Q: How does a binder grip a helical surface where greasy side chains lie among many acidic ones? That is the problem at this site on a pectinesterase inhibitor domain-containing protein from Prunus.

The target sequence is: MEMKLLRWATIVLALLIFDQSFTSVGADLIEDTCNKTSNFKFCVSFLRSKPGSATADVQGLAQIVADQIQINLKDTFSEASKLYKEATERVIKECFQICSEMYGVAIDYMNGVLINLKSKNYSNTRDGLSVVYGDADTCEESFHEEPVRPSPLTKNNDDVKNLALIGSEIVLILG

The starting design, a 67-residue minibinder, is: VIDEAWKLWSEVLREKRKELKEYLEEASKTGNAKAALAAAKEFRSDFRSDLRSFRSFERSVERAEEQ

The two are predicted to dock like this:
Amino acid sequence: MEMKLLRWATIVLALLIFDQSFTSVGADLIEDTCNKTSNFKFCVSFLRSKPGSATADVQGLAQIVADQIQINLKDTFSEASKLYKEATERVIKECFQICSEMYGVAIDYMNGVLINLKSKNYSNTRDGLSVVYGDADTCEESFHEEPVRPSPLTKNNDDVKNLALIGSEIVLILG
Amino acid sequence: VIDEAWKLWSEVLREKRKELKEYLEEASKTGNAKAALAAAKEFRSDFRSDLRSFRSFERSVERAEEQ
């Protein structure tokens, strides 16, 4: 009687473990989260490329996005500053100065965004991300005012805008 | 002329951004998120209008120098 009960309990435990293995496909939360964003493909591709994303909760996914935004802001600020020093044509040099100033302020705002996100101040987090989005957009648009110049920062600006947007949309899930 | 005007314009821009930063920091502390977003949007709109005007000034100076 005890041996049959122990064997049956062992079989049930094995079936429960086996069922968890079949029903648990890594990154289900990433797809569910990204389905609530306006850019599913970018959101999934980005998050799956990041260490720790497969085991993160929604708060952790928001943190991964926010941390990458800060990296991109600093990199783009440095690139804009370098391009400013190298530029010789007046209009393009003015555009690079505008970009370095926008990204400098965005870096300062991003410090506050990270604090607000960790403190679960989600409305303030989204507002800060909206400012970061707008500063990247302003940098790009400075090249489109007459006289128009091709922007060498379009990818940098688009990446920041896409990250800020999905970051805000993920944070909206939280509150 | 243009270089000097740009220096002055960029100094004004820098001061306006400092004022916005201080306003947004206070709004963040008080949870006034709607006002913060509106102020940032207004700043960007004013900036784009100001840049357009400055570019028109630059073109006017260049035309005058060609005559």
């Amino acid at each position: 009687m005890e041996m049959k009960l122990l064997r049956w309990a062992t079989i049930v435990l094995a079936l429960l473990i086996f069922d968890q293995s079949f029903t648990s496909v890594g990154a289900d939360l990433i797809e569910d989260t990204c389905n609530k964003t306006s850019n599913f493909k970018f959101c999934v591709s980005f998050l799956r490329s990041k260490p720790g994303s497969a085991t993160a909760d929604v708060q952790g996914l928001a943190q991964i996005v926010a941390d990458q935004i800060q990296i991109n802001l600093k990199d783009t600020f440095s690139e804009a500053s370098k391009l400013y020093k190298e530029a010789t044509e007046r209009v393009i040099k003015e555009c690079f100065q505008i970009c370095s100033e926008m990204y400098g302020v965005a870096i300062d705002y991003m410090n506050g965004v990270l604090i607000n996100l960790k403190s679960k101040n989600y409305s303030n987090t989204r507002d800060g991300l909206s400012v970061v989005y707008g500063d990247a957009d302003t940098c790009e648009e400075s090249f489109h005012e007459e006289p128009v110049r091709p922007s060498p920062l379009t990818k940098n600006n688009d990446d920041v805008k896409n990250l800020a947007l999905i970051g805000s949309e993920i944070v909206l899930i939280l509150g | 002329v243009i270089d000097e005007a740009w220096k002055l314009w960029s100094e004004v821009l820098r001061e306006k951004r400092k004022e916005l930063k201080e306003y947004l920091e206070e709004a963040s502390k008080t949870g006034n998120a709607k006002a913060a977003l509106a102020a940032a949007k207004e700043f960007r709109s004013d900036f784009r209008s100001d840049l357009r005007s400055f570019r028109s000034f630059e073109r006017s100076v260049e035309r005058a120098e060609e005559q």

A: It has to cover the nonpolar patches while leaving charged groups with water or a polar partner. This binder brings two helices to the task. All structures and binding effects discussed here are predicted by a model, and none is an experimental finding.

Q: What does F47M, in the binder's second helix, do?

A: It scores above the start and becomes the working design. F47 rests against the target's I98, M102 and T138, while methionine keeps only I98 and M102. The binder's W9 also replaces W6 against I98. A flexible side chain may fit this nonpolar patch more easily than a rigid ring.

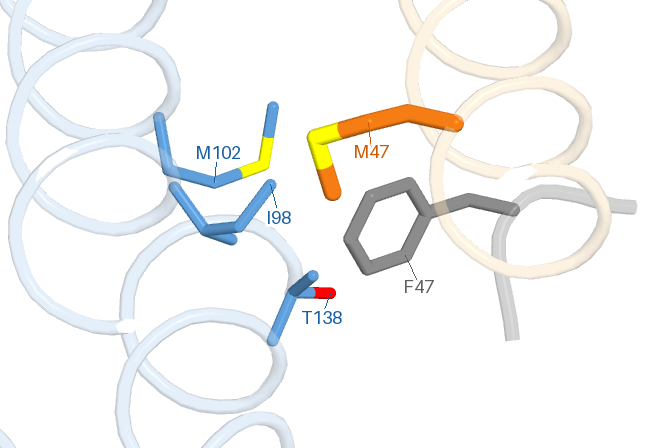
F47M with target I98, M102 and T138; close-ups show the old side chain in gray, the new one in orange and target residues in blue. Throughout, dashed lines are the polar contacts of just the one model drawn; the text follows the consensus of the predictions, so the two can differ.

Q: And R17H, in the first helix?

A: The predicted effect is negative, so R17 stays. Arginine lies against the target's V105 and forms a salt bridge with E101. Histidine retains only V105, which suggests that a polar link to E101 is useful.

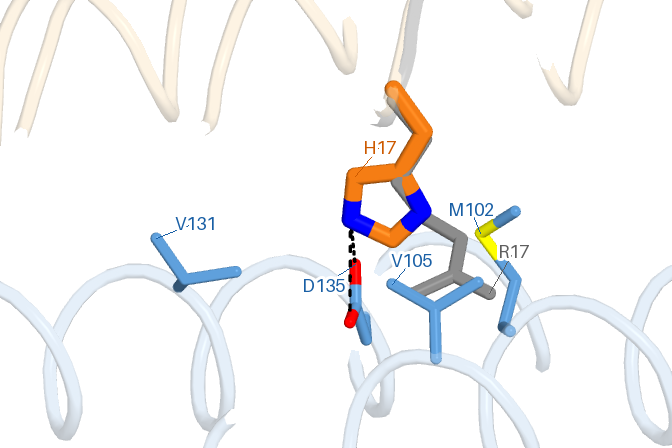
R17H near target M102 and V105, with the old binder laid onto the new pose.

Q: What about M47I?

A: It scores about level with the working design, and M47 is kept. Isoleucine touches the same target residues, I98 and M102, so either aliphatic side chain seems to serve.

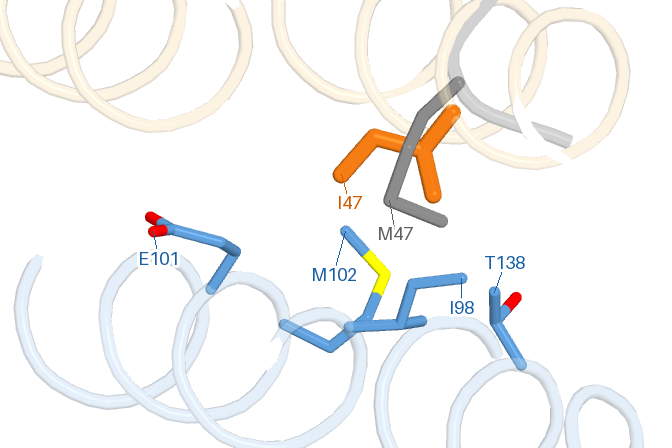
M47I with target I98, E101, M102 and T138.

Q: How does R52S, in the second helix, fare?

A: It is expected to help and is carried forward. Arginine forms a salt bridge with the target's E145, whereas serine has no consistent partner in this variant. Elsewhere, binder K34 pairs with target D127 and binder L51 meets target I98, though other packing is lost. The contacts don't clearly explain the gain.

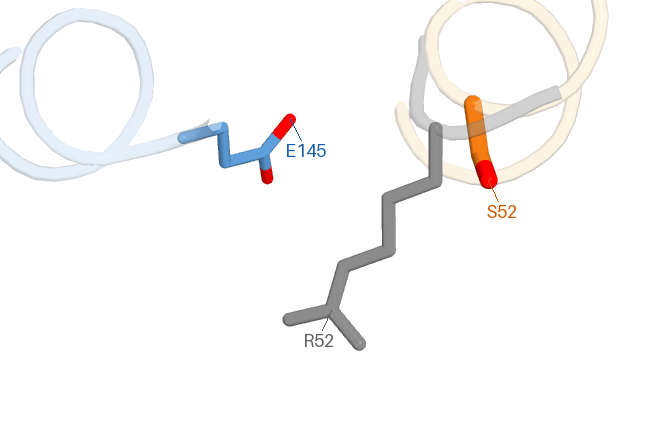
R52S beside target E145.

Q: What happens with A33W and R44Q together, both in the second helix?

A: This variant is expected to be a much stronger binder, and both changes are kept. A33 touches the target's N124, while the broad tryptophan ring covers Y109 and G112. Glutamine at 44 swaps a salt bridge to target D135 for a hydrogen bond and leaves T138, but still meets M102, G134 and the V131 backbone. Added burial or a better polar fit could be responsible; this variant can't separate them.

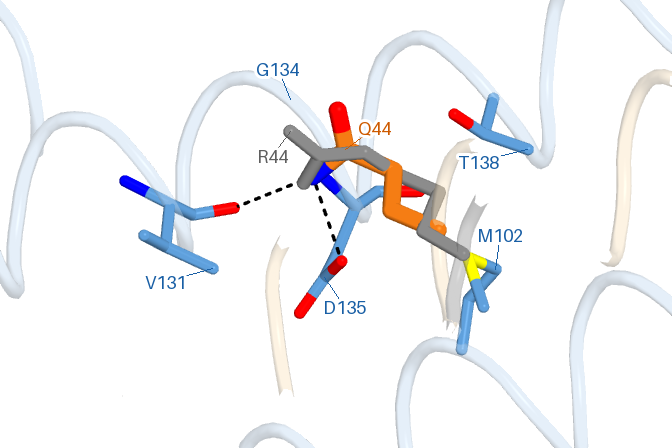
R44Q with target M102, V131, G134, D135 and T138.

Q: Farther along that helix, what about R55Y with R59K?

A: The pair scores far below the working design and is dropped. R55 forms a salt bridge with target E94, lies against P147 and hydrogen-bonds to the backbone of V91, E145 and E146. Tyrosine packs in the same area without those polar bonds. Either residue at 59 only grazes E146, so the loss of R55 is the likelier cause.

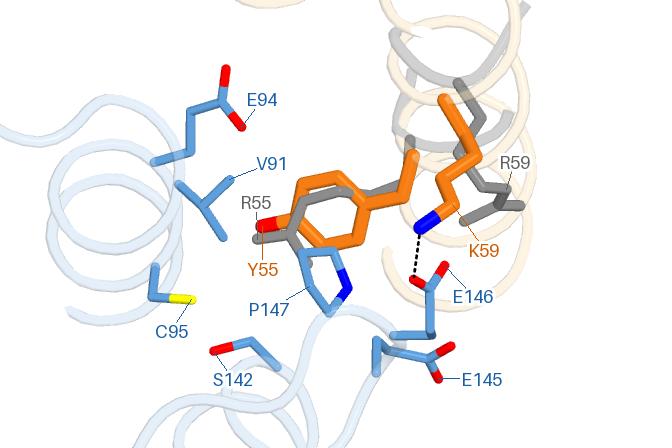
R55Y and R59K with target V91, E94, E145, E146 and P147.

Q: And W6F with R17N, in the first helix?

A: The predicted effect is positive, and both join the working design. Phenylalanine keeps tryptophan's contacts with target Y84, K93 and E94 but lets go of R90. Asparagine trades arginine's packing and salt bridge for hydrogen bonds to the side chain and backbone of target E101. That fits the idea that E101 needs a partner, though neither change can take the credit alone.

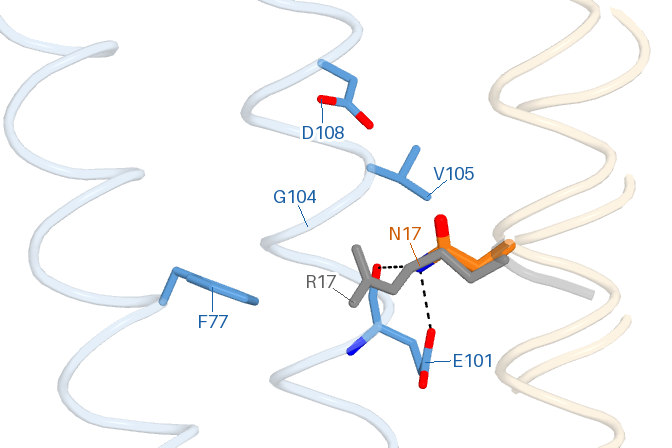
R17N with target E101, G104, V105 and D108.

Q: What do R14K and R55I do together?

A: They are expected to hurt badly, and neither is kept. In the first helix, lysine loses R14's hydrogen bond to target Q97. Isoleucine at 55 has no side-chain donors and merely brushes target V91, E94, E146 and P147. Both losses may contribute.

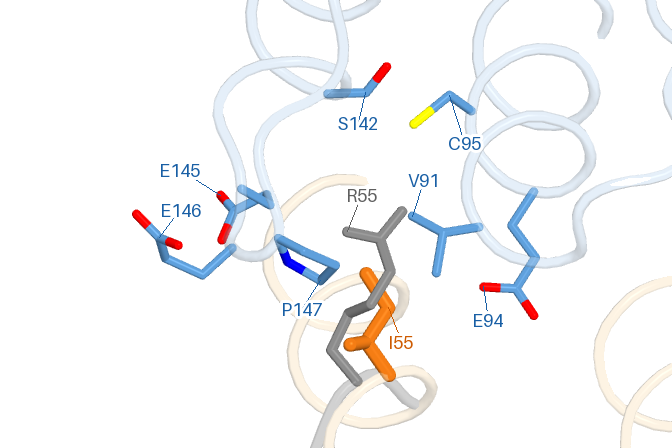
R55I with target V91, E94, E145, E146 and P147.

Q: What about I2L, near the binder's N terminus?

A: The predicted effect is neutral, so I2 remains. Both isomers rest against the target's R90, and the position of the branch seems unimportant.

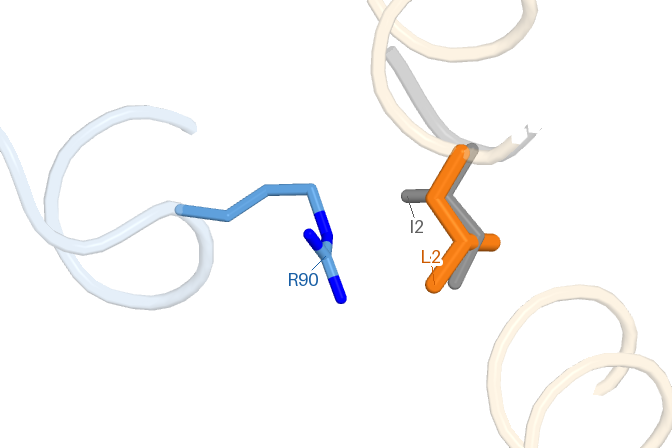
I2L beside target R90.

Q: How does L13R with R55Y compare?

A: It scores far below the working design and is set aside. Before the changes, L13 in the first helix lies against target E101, and R55 holds its polar network. The variant can't be placed reliably on the target, so its new contacts are unknown.

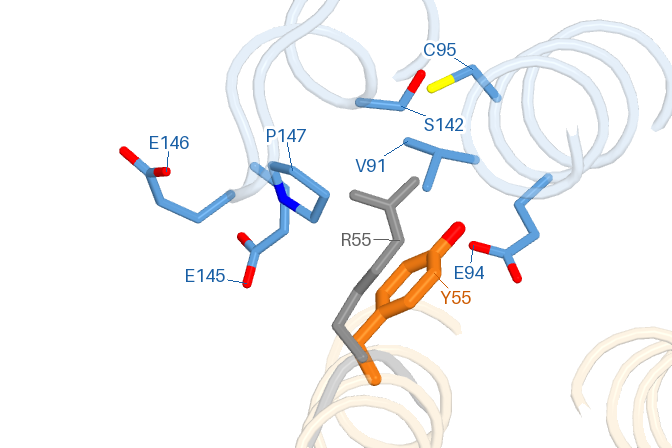
R55Y near target V91, E94, E145 and E146, with the variant laid onto the earlier design's pose.

Q: And F6V?

A: That is expected to be a weaker binder, so F6 stays. The ring spans target Y84, K93 and E94, while valine touches only R90. Since tryptophan also covers that patch, a large aromatic side chain probably supplies the necessary reach.

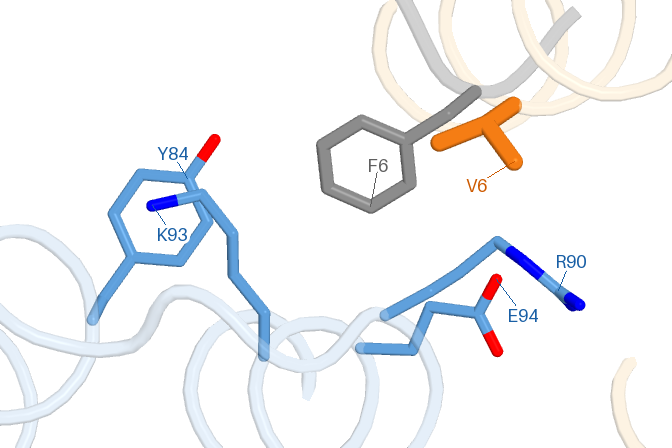
F6V with target Y84, R90, K93 and E94.

Q: What does K21H, in the first helix, do?

A: It scores about the same, and K21 is retained. Lysine only skims the target's D108, whereas histidine hydrogen-bonds to it. The new bond brings no evident gain, perhaps because it just replaces bonds to water.

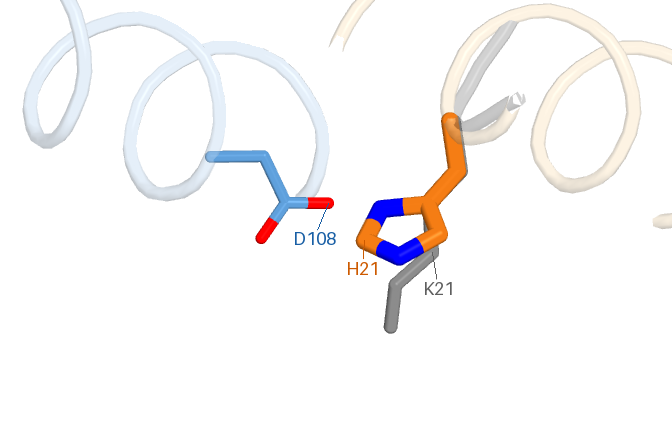
K21H beside target D108.

Q: What about F54R, in the second helix?

A: The predicted effect is strongly negative, so F54 stays. Phenylalanine lies against target E94; arginine adds a salt bridge there and a hydrogen bond to Q97. However, the binder's W9 loses its hold on target E94, Q97 and I98. The new polar bonds may come at the cost of more valuable aromatic packing.

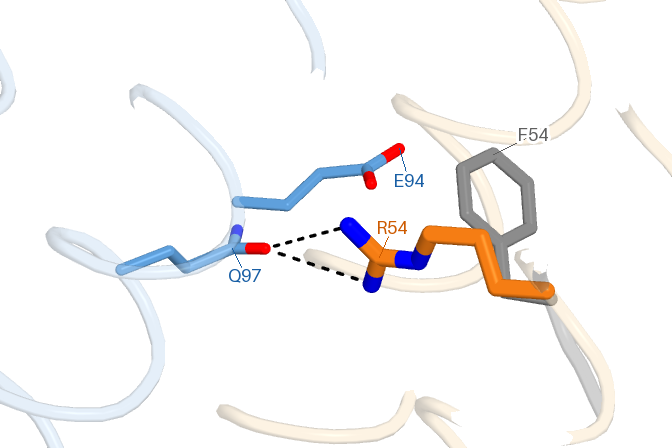
F54R with target E94 and Q97.

Q: And F43M, in the same helix?

A: It is expected to hurt and isn't kept. F43 covers target E101, M102 and V105. Methionine misses E101, and the binder's Q44 also comes away from M102. The wider ring seems to fill this space better.

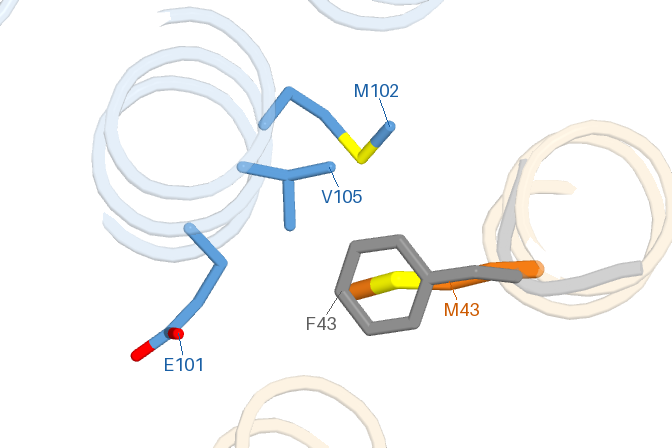
F43M with target E101, M102 and V105.

Q: What happens with Q44R, which restores the starting residue?

A: It scores far below the working design, so Q44 remains. Arginine forms a salt bridge with target D135 and touches T138, but gives up M102 and the bond to the V131 backbone. The binder's W33 and L37 also lose target Y109, and binder K41 loses target S130. The longer side chain may unsettle this region. This supports a role for glutamine in the earlier paired gain, while tryptophan's share stays unknown.

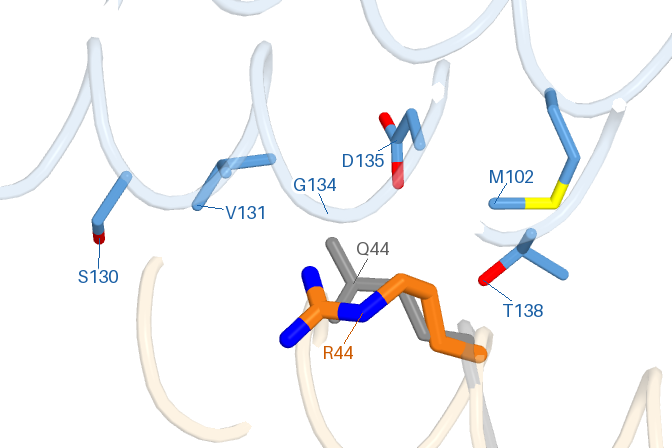
Q44R with target M102, S130, V131, G134, D135 and T138.

Q: How about R14Q with R55N?

A: The variant is expected to be a much weaker binder and is discarded. Glutamine at 14 loses the hydrogen bond to target Q97. Of R55's network, asparagine keeps only the bond to the target's E146 backbone, probably because it is too short to span the rest. Again, the two effects can't be separated.

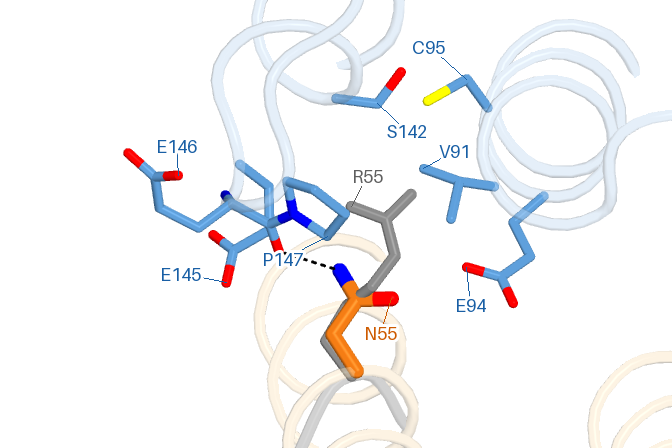
R55N with target V91, E94, E145, E146 and P147.

Q: And W9F, in the first helix?

A: Its predicted effect is negative, and W9 stays. Tryptophan stretches across target E94, Q97 and I98, while phenylalanine hardly reaches I98. The larger ring system appears to matter here.

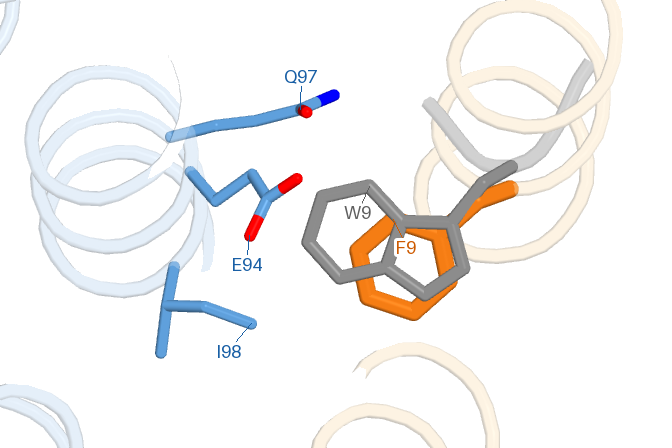
W9F with target E94, Q97 and I98.

Q: Which design comes out best overall?

A: The working design carrying W6F, R17N, A33W, R44Q, F47M and R52S. It scores far above the start, and its interface is predicted with confidence. In this complex, the binder's S52 does hydrogen-bond to target E145.

Its sequence is: VIDEAFKLWSEVLREKNKELKEYLEEASKTGNWKAALAAAKEFQSDMRSDLSSFRSFERSVERAEEQ

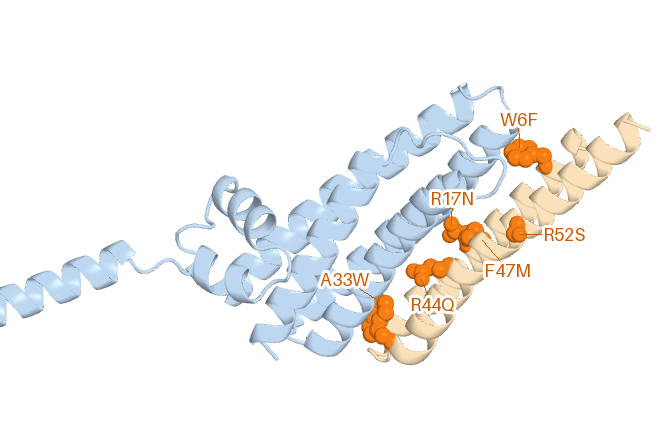
The whole final complex, with the target in pale blue, the binder in pale orange and side chains that differ from the start as orange spheres.

Q: So what does this target want from a binder?

A: The predictions favor nonpolar side chains sized to each patch. On the binder, that means an aromatic ring at 6 against target Y84 and K93, tryptophan at 9 over Q97 and I98, phenylalanine at 43 and 54, and methionine or isoleucine at 47 against I98 and M102.

They also favor well-placed hydrogen-bond donors: glutamine at 44 for target V131 and D135, and arginine at 55 for E94 and the nearby backbone. Every variant lacking R55 scores far lower, although each carries a second change. The binder's W33 over target Y109 and N17 beside target E101 belong to favorable pairs, without separate evidence for either. Positions 2 and 21 tolerate the changes tried, and serine is preferred to arginine at 52.

The predictions argue against shrinking W9, removing the rings at 6, 43 or 54, and adding arginine simply because the target is acidic. At 44 and 54, arginine gains a salt bridge yet is expected to weaken binding greatly.